The target is an anti-sigma factor antagonist from Streptomyces.

Target sequence: MTSLFHLCTACPHTHVSRDVRDGLTVVRIRGEVDIATAPEIQARLDEATRPTVPRVLIDLTDVDFMDCSGLRLLVRAERRVRERSGELRLLFHQPAIHKLLRAGGLAARFRTAAPPLERSP

Starting binder sequence: MSAAARERLGRLDRRELRYIPRVLRRKLRRGEITPEEARRVLREVYAPYFEGDEEDLRDMVDLTLAYVANA

Predicted starting complex, target first:
């Protein structure tokens, strides 16, 4: 375990899952979002935003790291949803993600979902 | 033109590419590069990850520069 984990720490990794409930597509992203992991995440988000009038929730609560690669992915998904008259929301709790969105000039671009245990800030 | 910047950034591994915006912000604030030079560096560094999709590359570069200006 420890040796295998050590070998894997030099490689970026992420886990992306998609679940559809009552017409809402939930895309959960876990791990790290950077230029190396972005292509797989993009493919999953493109799939989630392909339907007509897509309703998508991007769940970032288990993201450990995100940089401008992540901002690009979110903007792309939002653009695709808007072009199809759908709805996109983000779910996150990390102050670092909030700061990244603000620094990228995107603080007002995305609707957010409030966590069940906390009031929306 | 961008040879010195390319050499420095070309030695970064994939994980270190995460820090490119911070490095560029510092150099821009010190006057060591111009915004146009920063854009050229970003295009060169990110291009291998966006082969054949110029629009995605442009979006990545534009967002990174916006982040650098505001962070």

All structures and binding outcomes here are computed predictions, and none has been measured.

Round 1 tests Y46I, which is predicted to diminish binding sharply. In the starting design, our first reference, Tyr46 on binder helix 3 rests against target Ile35. The variant cannot be placed reliably on the target. Isoleucine is hydrophobic too, so the inference is that this position needs something more, perhaps the ring's reach or flat face.

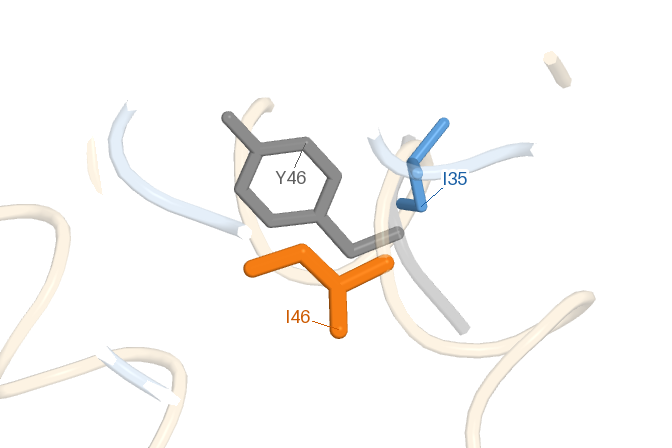
Y46I near target Ile35, overlaid on the reference pose, with the old side chain gray, the new one orange and target residues blue. Here and below, any dashes link polar atoms that lie close in one sampled model; the description keeps to bonds found in a majority of the models.

In round 2, R18L+L63I+T64A+A66P comes out far behind in the prediction, with no dependable bound structure. Binder Arg18, on helix 2, had formed salt bridges with target Glu32 and Asp34, which leucine cannot do. On binder helix 4, Leu63 had met target Arg72 and Val75, while Thr64 and Ala66 only grazed the surface. Lost charge pairing and a helix-breaking proline are both plausible causes.

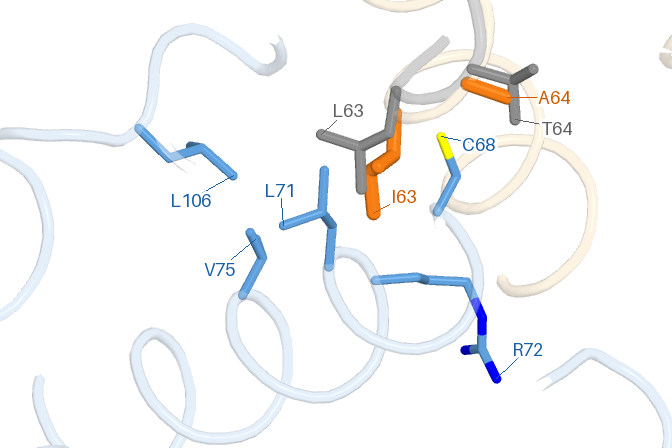
L63I and T64A on the reference pose, near target Cys68, Leu71, Arg72 and Val75.

Round 3, Y46V+F50E+Y67Q+A71D, is predicted to diminish binding greatly and leaves the pose uncertain. The binder loses aromatic rings at Tyr46 and Phe50, both against target Ile35, and at Tyr67, which covered target Cys68, Leu100 and Ala103. Small or polar replacements probably suit these nonpolar patches poorly, though their separate effects are unknown.

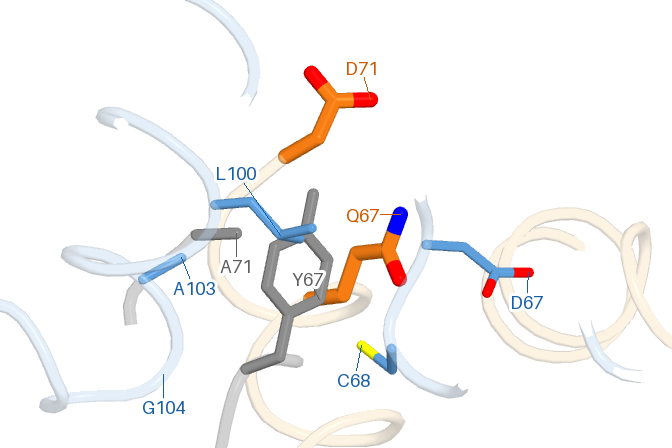
Y67Q and A71D near target Cys68, Leu100, Ala103 and Gly104.

With A66N in round 4, predicted binding is about unchanged. Like the alanine, binder Asn66 only brushes target Ala103 and Gly104, so this edge seems to have room for a polar group. Elsewhere, binder Phe50 loses contact with target Ile35 at no evident cost.

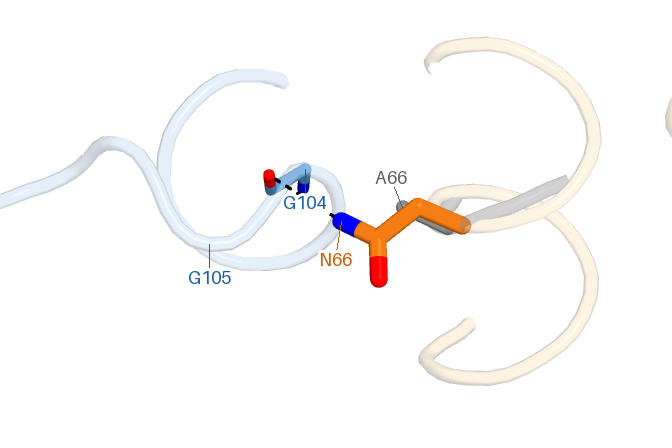
A66N beside target Gly104 and Gly105.

Round 5 combines L17E+D56Q+D59A+M60V and falls far behind in the prediction, without a trustworthy pose. On helix 4, binder Asp56 had paired with target Arg72 and Arg76, and binder Asp59 with target Arg79. Neutralizing them may leave this basic patch without partners. Binder Met60 also shrinks, and position 17 puts a charge near target Ile35, so the cause stays open.

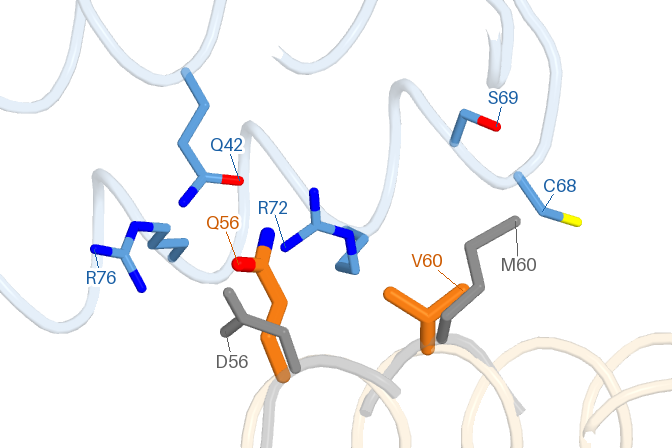
M60V and D56Q on the reference pose, near target Cys68, Ser69, Arg72 and Arg76.

Round 6 tries M60L, which is predicted to boost binding. Binder Met60 lay against target Cys68, Ser69 and Arg72. Leu60 keeps only Cys68, while binder Asp56 settles more closely against target Arg72. A compact, less flexible side chain may fit better here and let its neighbor approach. M60L is carried forward in the new reference.

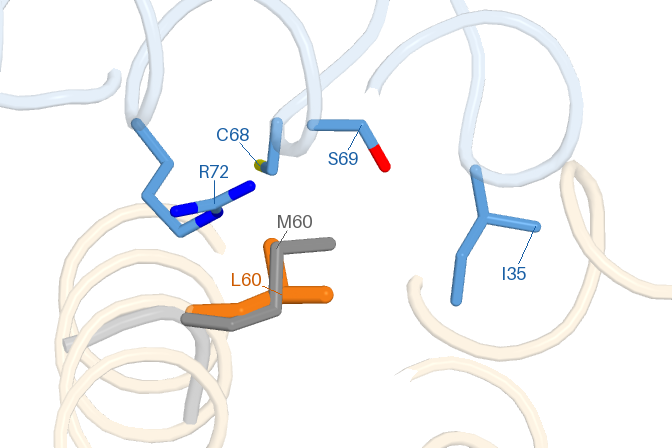
M60L among target Ile35, Cys68, Ser69 and Arg72.

In round 7, R14E+L17G+Y49N+A71Y is predicted to diminish binding severely, and no reliable complex emerges. In the current reference, binder Arg14 on helix 2 pairs with target Glu32 and Asp34, so a glutamate would probably be repelled. Glycine may also loosen that helix, and binder Tyr49 gives up the ring that met target Ile35.

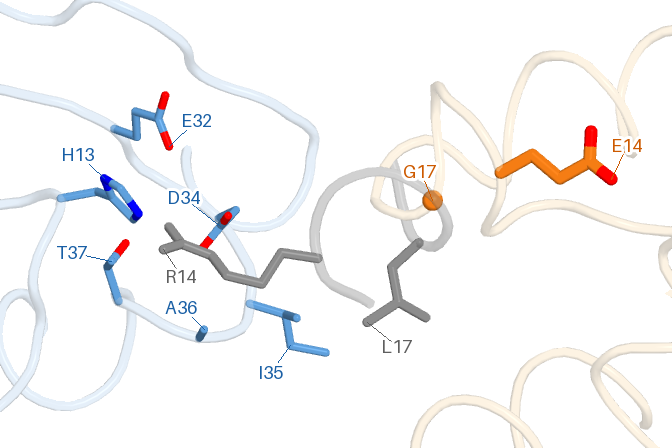
R14E and L17G on the reference pose, near target Glu32, Asp34, Ile35 and Ala36.

R14N+Y49M+T64L+A71F, in round 8, comes out far behind in the prediction, its placement unresolved. Binder Asn14 is too short and neutral to reproduce arginine's salt bridges. The larger side chains at binder positions 64 and 71, near target Cys68 and Ala103 respectively, could also crowd the interface.

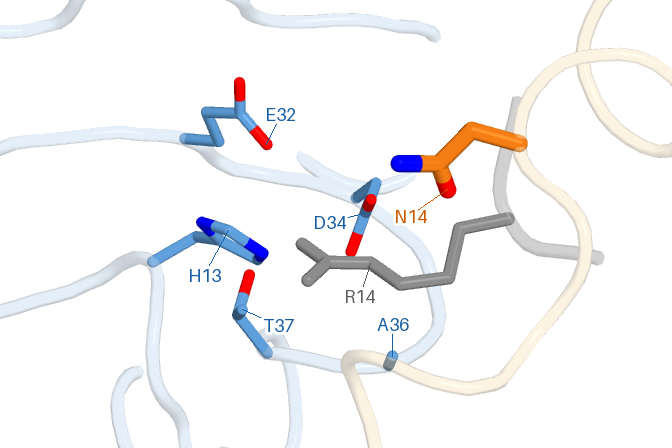
R14N on the reference pose, near target His13, Glu32, Asp34 and Ala36.

Round 9 applies A66N to the Leu60 reference, and predicted binding holds level. Binder Asn66 now makes a hydrogen bond to the backbone of target Gly104. However, binder Asn70 loses its contact and backbone hydrogen bond with target Ala103. The exchange appears to cancel out, and the reference stays.

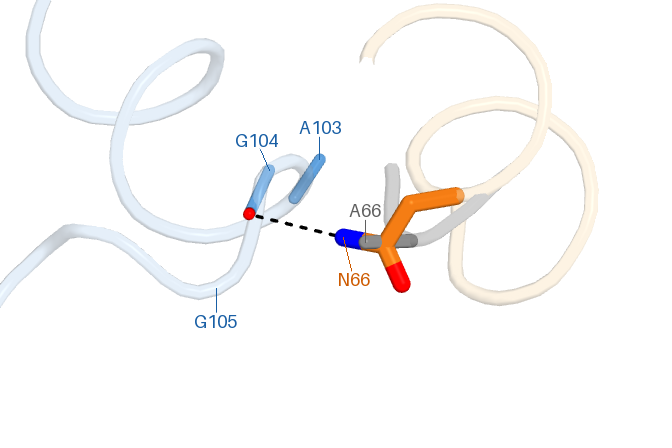
A66N beside target Ala103, Gly104 and Gly105.

Round 10, E51Q, makes no appreciable difference to predicted binding. Neither glutamate nor glutamine at this binder loop position holds a steady contact with the target, which may explain why the charge is dispensable.

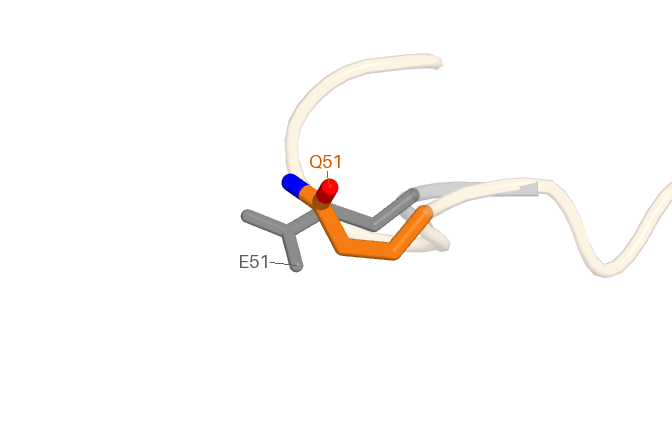
E51Q, with no target residue close enough to draw.

For L65V in round 11, the prediction is essentially a tie. Binder position 65 belongs to helix 4 but makes no lasting target contact with either side chain, and it apparently tolerates the smaller one.

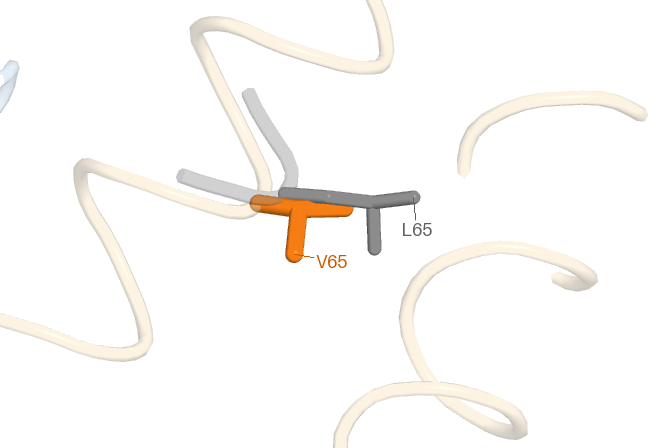
L65V, with no target residue near enough to show.

Round 12 introduces D59P, predicted to diminish binding drastically. Binder Asp59 lay against target Arg72, and the variant has no dependable pose. Proline removes a negative charge beside the target's arginines and also lacks the backbone NH needed within a helix. Distortion of helix 4 is a likely explanation, though charge may contribute.

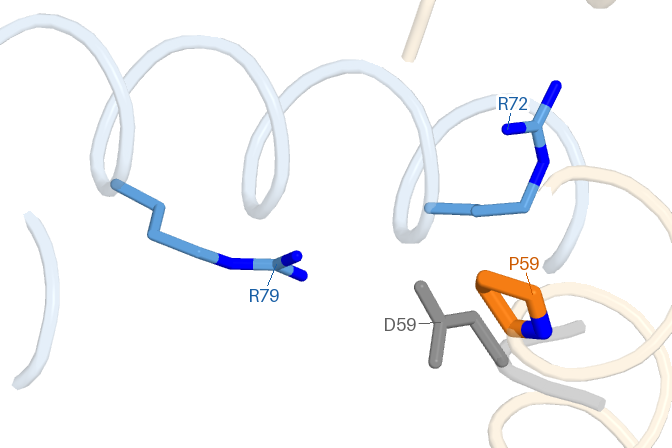
D59P on the reference pose, near target Arg72 and Arg79.

In round 13, R14N+D59Q+L60N+N70S lands far behind in the prediction and cannot be positioned with confidence. The binder loses charge at positions 14 and 59, which face the target's acidic and basic patches respectively. A polar group also replaces binder Leu60 against target Cys68, and binder Asn70, which bonded to target Ala103, is shortened. Any of these could matter.

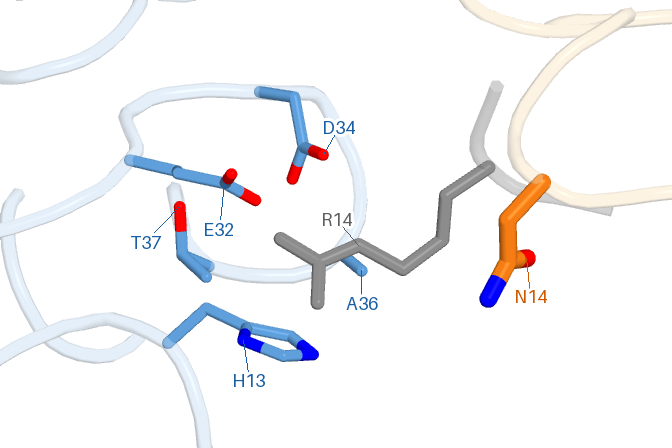
R14N on the reference pose, with target Glu32, Asp34, Ala36 and Thr37.

L60I, in round 14, is predicted to diminish binding. Binder Ile60 contacts target Ser69 instead of Cys68. Since leucine and isoleucine are isomers, shape is the likely issue: branching next to the backbone redirects the bulk and is less favorable in a helix.

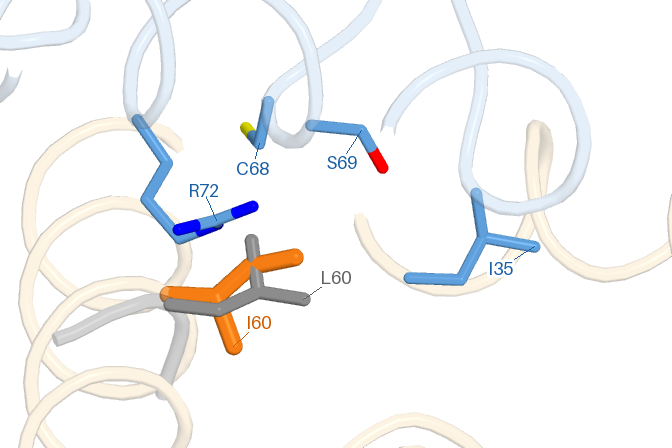
L60I among target Ile35, Cys68, Ser69 and Arg72.

Round 15, R14Y+Y46W+D56E+D59E, comes out far behind in the prediction. Binder Tyr14 touches target Cys8 and Ala36 but forfeits the salt bridges to Glu32 and Asp34. Binder Glu56 only skims target Arg72 and Arg76, so keeping the charge does not preserve aspartate's pairing here. Binder Trp46 still meets target Ile35, and binder Glu59 gains a salt bridge to target Arg79. The contacts point toward positions 14 and 56 without isolating either.

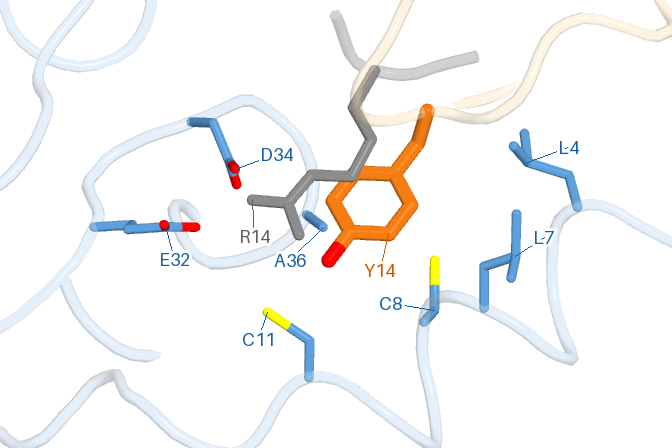
R14Y near target Cys8, Glu32, Asp34 and Ala36.

With E55N in round 16, predicted binding stays about the same. Binder Glu55, on helix 4, only grazed target Arg79, and Asn55 has no steady contact. An acid so loosely engaged seems to contribute little.

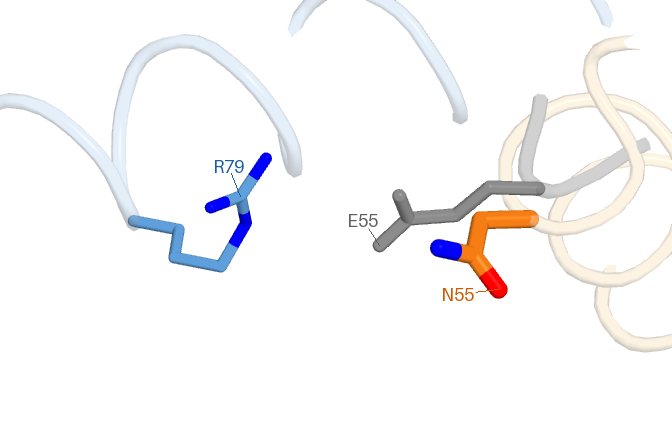
E55N near target Arg79.

Round 17 tests R14T+R18I+Y46R+A71E, which is predicted to diminish binding heavily and yields no reliable pose. The binder loses both arginines that paired with target Glu32 and Asp34. It also replaces Tyr46, whose mutation to isoleucine was costly alone, with a charged residue beside target Ile35. Either loss could be enough.

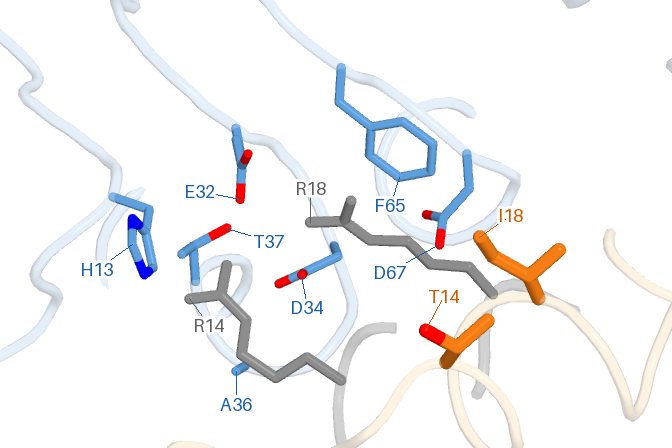
R14T and R18I on the reference pose, near target Glu32, Asp34 and Phe65.

In round 18, D13S+Y49K+E51Q+A66N comes out ahead in the prediction. Binder Gln51 now rests against target Pro39, and binder Asn66 hydrogen bonds to the backbone of target Gly104. Binder Lys49 only grazes target Ile35, so the ring there is dispensable in this setting, while binder Ser13, like the aspartate before it, makes no steady contact.

Some interactions disappear: binder Asn70's hydrogen bond to target Ala103, binder Leu63's contact with target Leu71, and binder Asp56's close packing with target Arg72. E51Q and A66N were each neutral alone, so the gain may come from the other mutations or from the combination. The contacts do not settle this. All four are carried into the new reference.

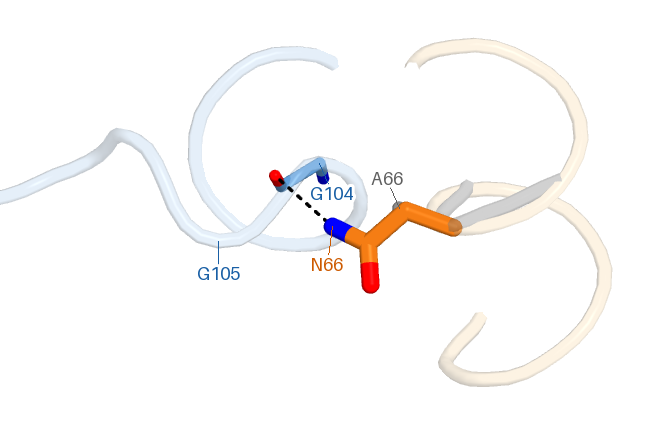
A66N next to target Gly104 and Gly105.

Round 19, L17F+R18K+F50G+L60I, is predicted to diminish binding. Binder Lys18 keeps the salt bridges to target Glu32 and Asp34, and binder Phe17 gains a firmer contact with target Ile35. But binder Gly50 loses the ring's contacts with target Ile35 and Arg72, and binder Gln51 leaves target Pro39. Binder Ile60 reaches target Cys68, Ser69 and Arg72 this time, yet that mutation was unfavorable alone. It and the lost ring plausibly outweigh the gains, including a new salt bridge from binder Glu55 to target Arg79.

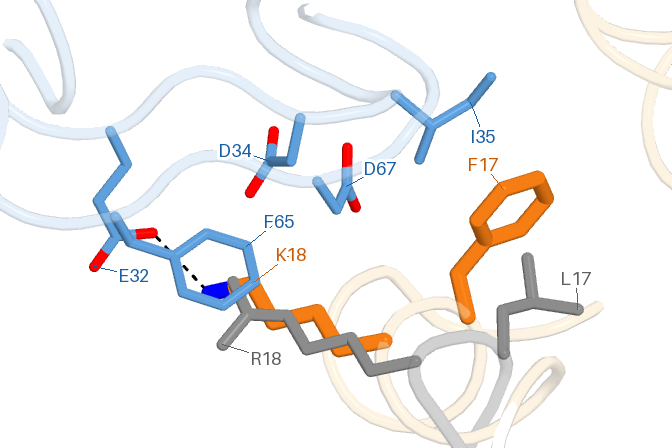
R18K and L17F near target Glu32, Asp34, Ile35 and Phe65.

The best design overall is the round 18 reference, carrying D13S+Y49K+E51Q+M60L+A66N. It comes out far ahead of the starting binder in the prediction, with a confidently modelled interface.

Final binder sequence: MSAAARERLGRLSRRELRYIPRVLRRKLRRGEITPEEARRVLREVYAPKFQGDEEDLRDLVDLTLNYVANA

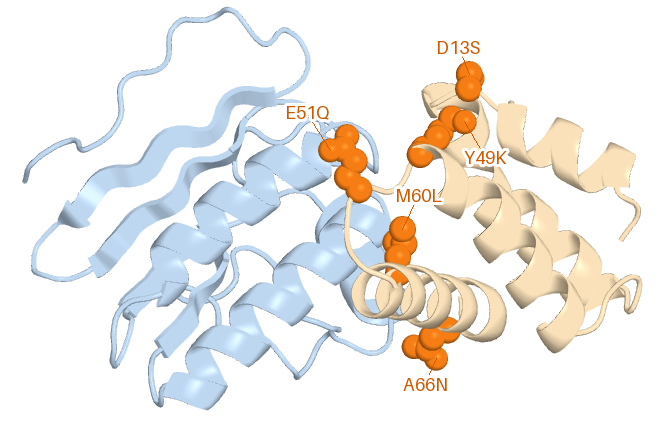
The final complex, with the target pale blue, the binder pale orange and side chains that differ from the start as orange spheres.

For this target, the predictions favor matching charges at two patches. Binder Arg14 and Arg18 pair with target Glu32 and Asp34, and lysine can keep that pairing at position 18. Binder Asp56 and Asp59 face target Arg72, Arg76 and Arg79. Support for these charges comes mostly from modelled contacts and combined mutations.

The predictions also favor well-shaped nonpolar side chains: binder Tyr46 and Phe50 against target Ile35, Leu60 against target Cys68, Leu63 against target Arg72 and Val75, and Tyr67 over target Cys68, Leu100 and Ala103. Single mutations give the clearest evidence at positions 46 and 60. At the edges, binder Gln51 and Asn66 offer neutral polar side chains to target Pro39 and the Gly104 backbone, while binder positions 55 and 65 tolerate the changes tried. The predictions argue against isoleucine at binder position 46 or 60, proline within helix 4, and removing the paired charges or the aromatic rings at 46, 50 and 67.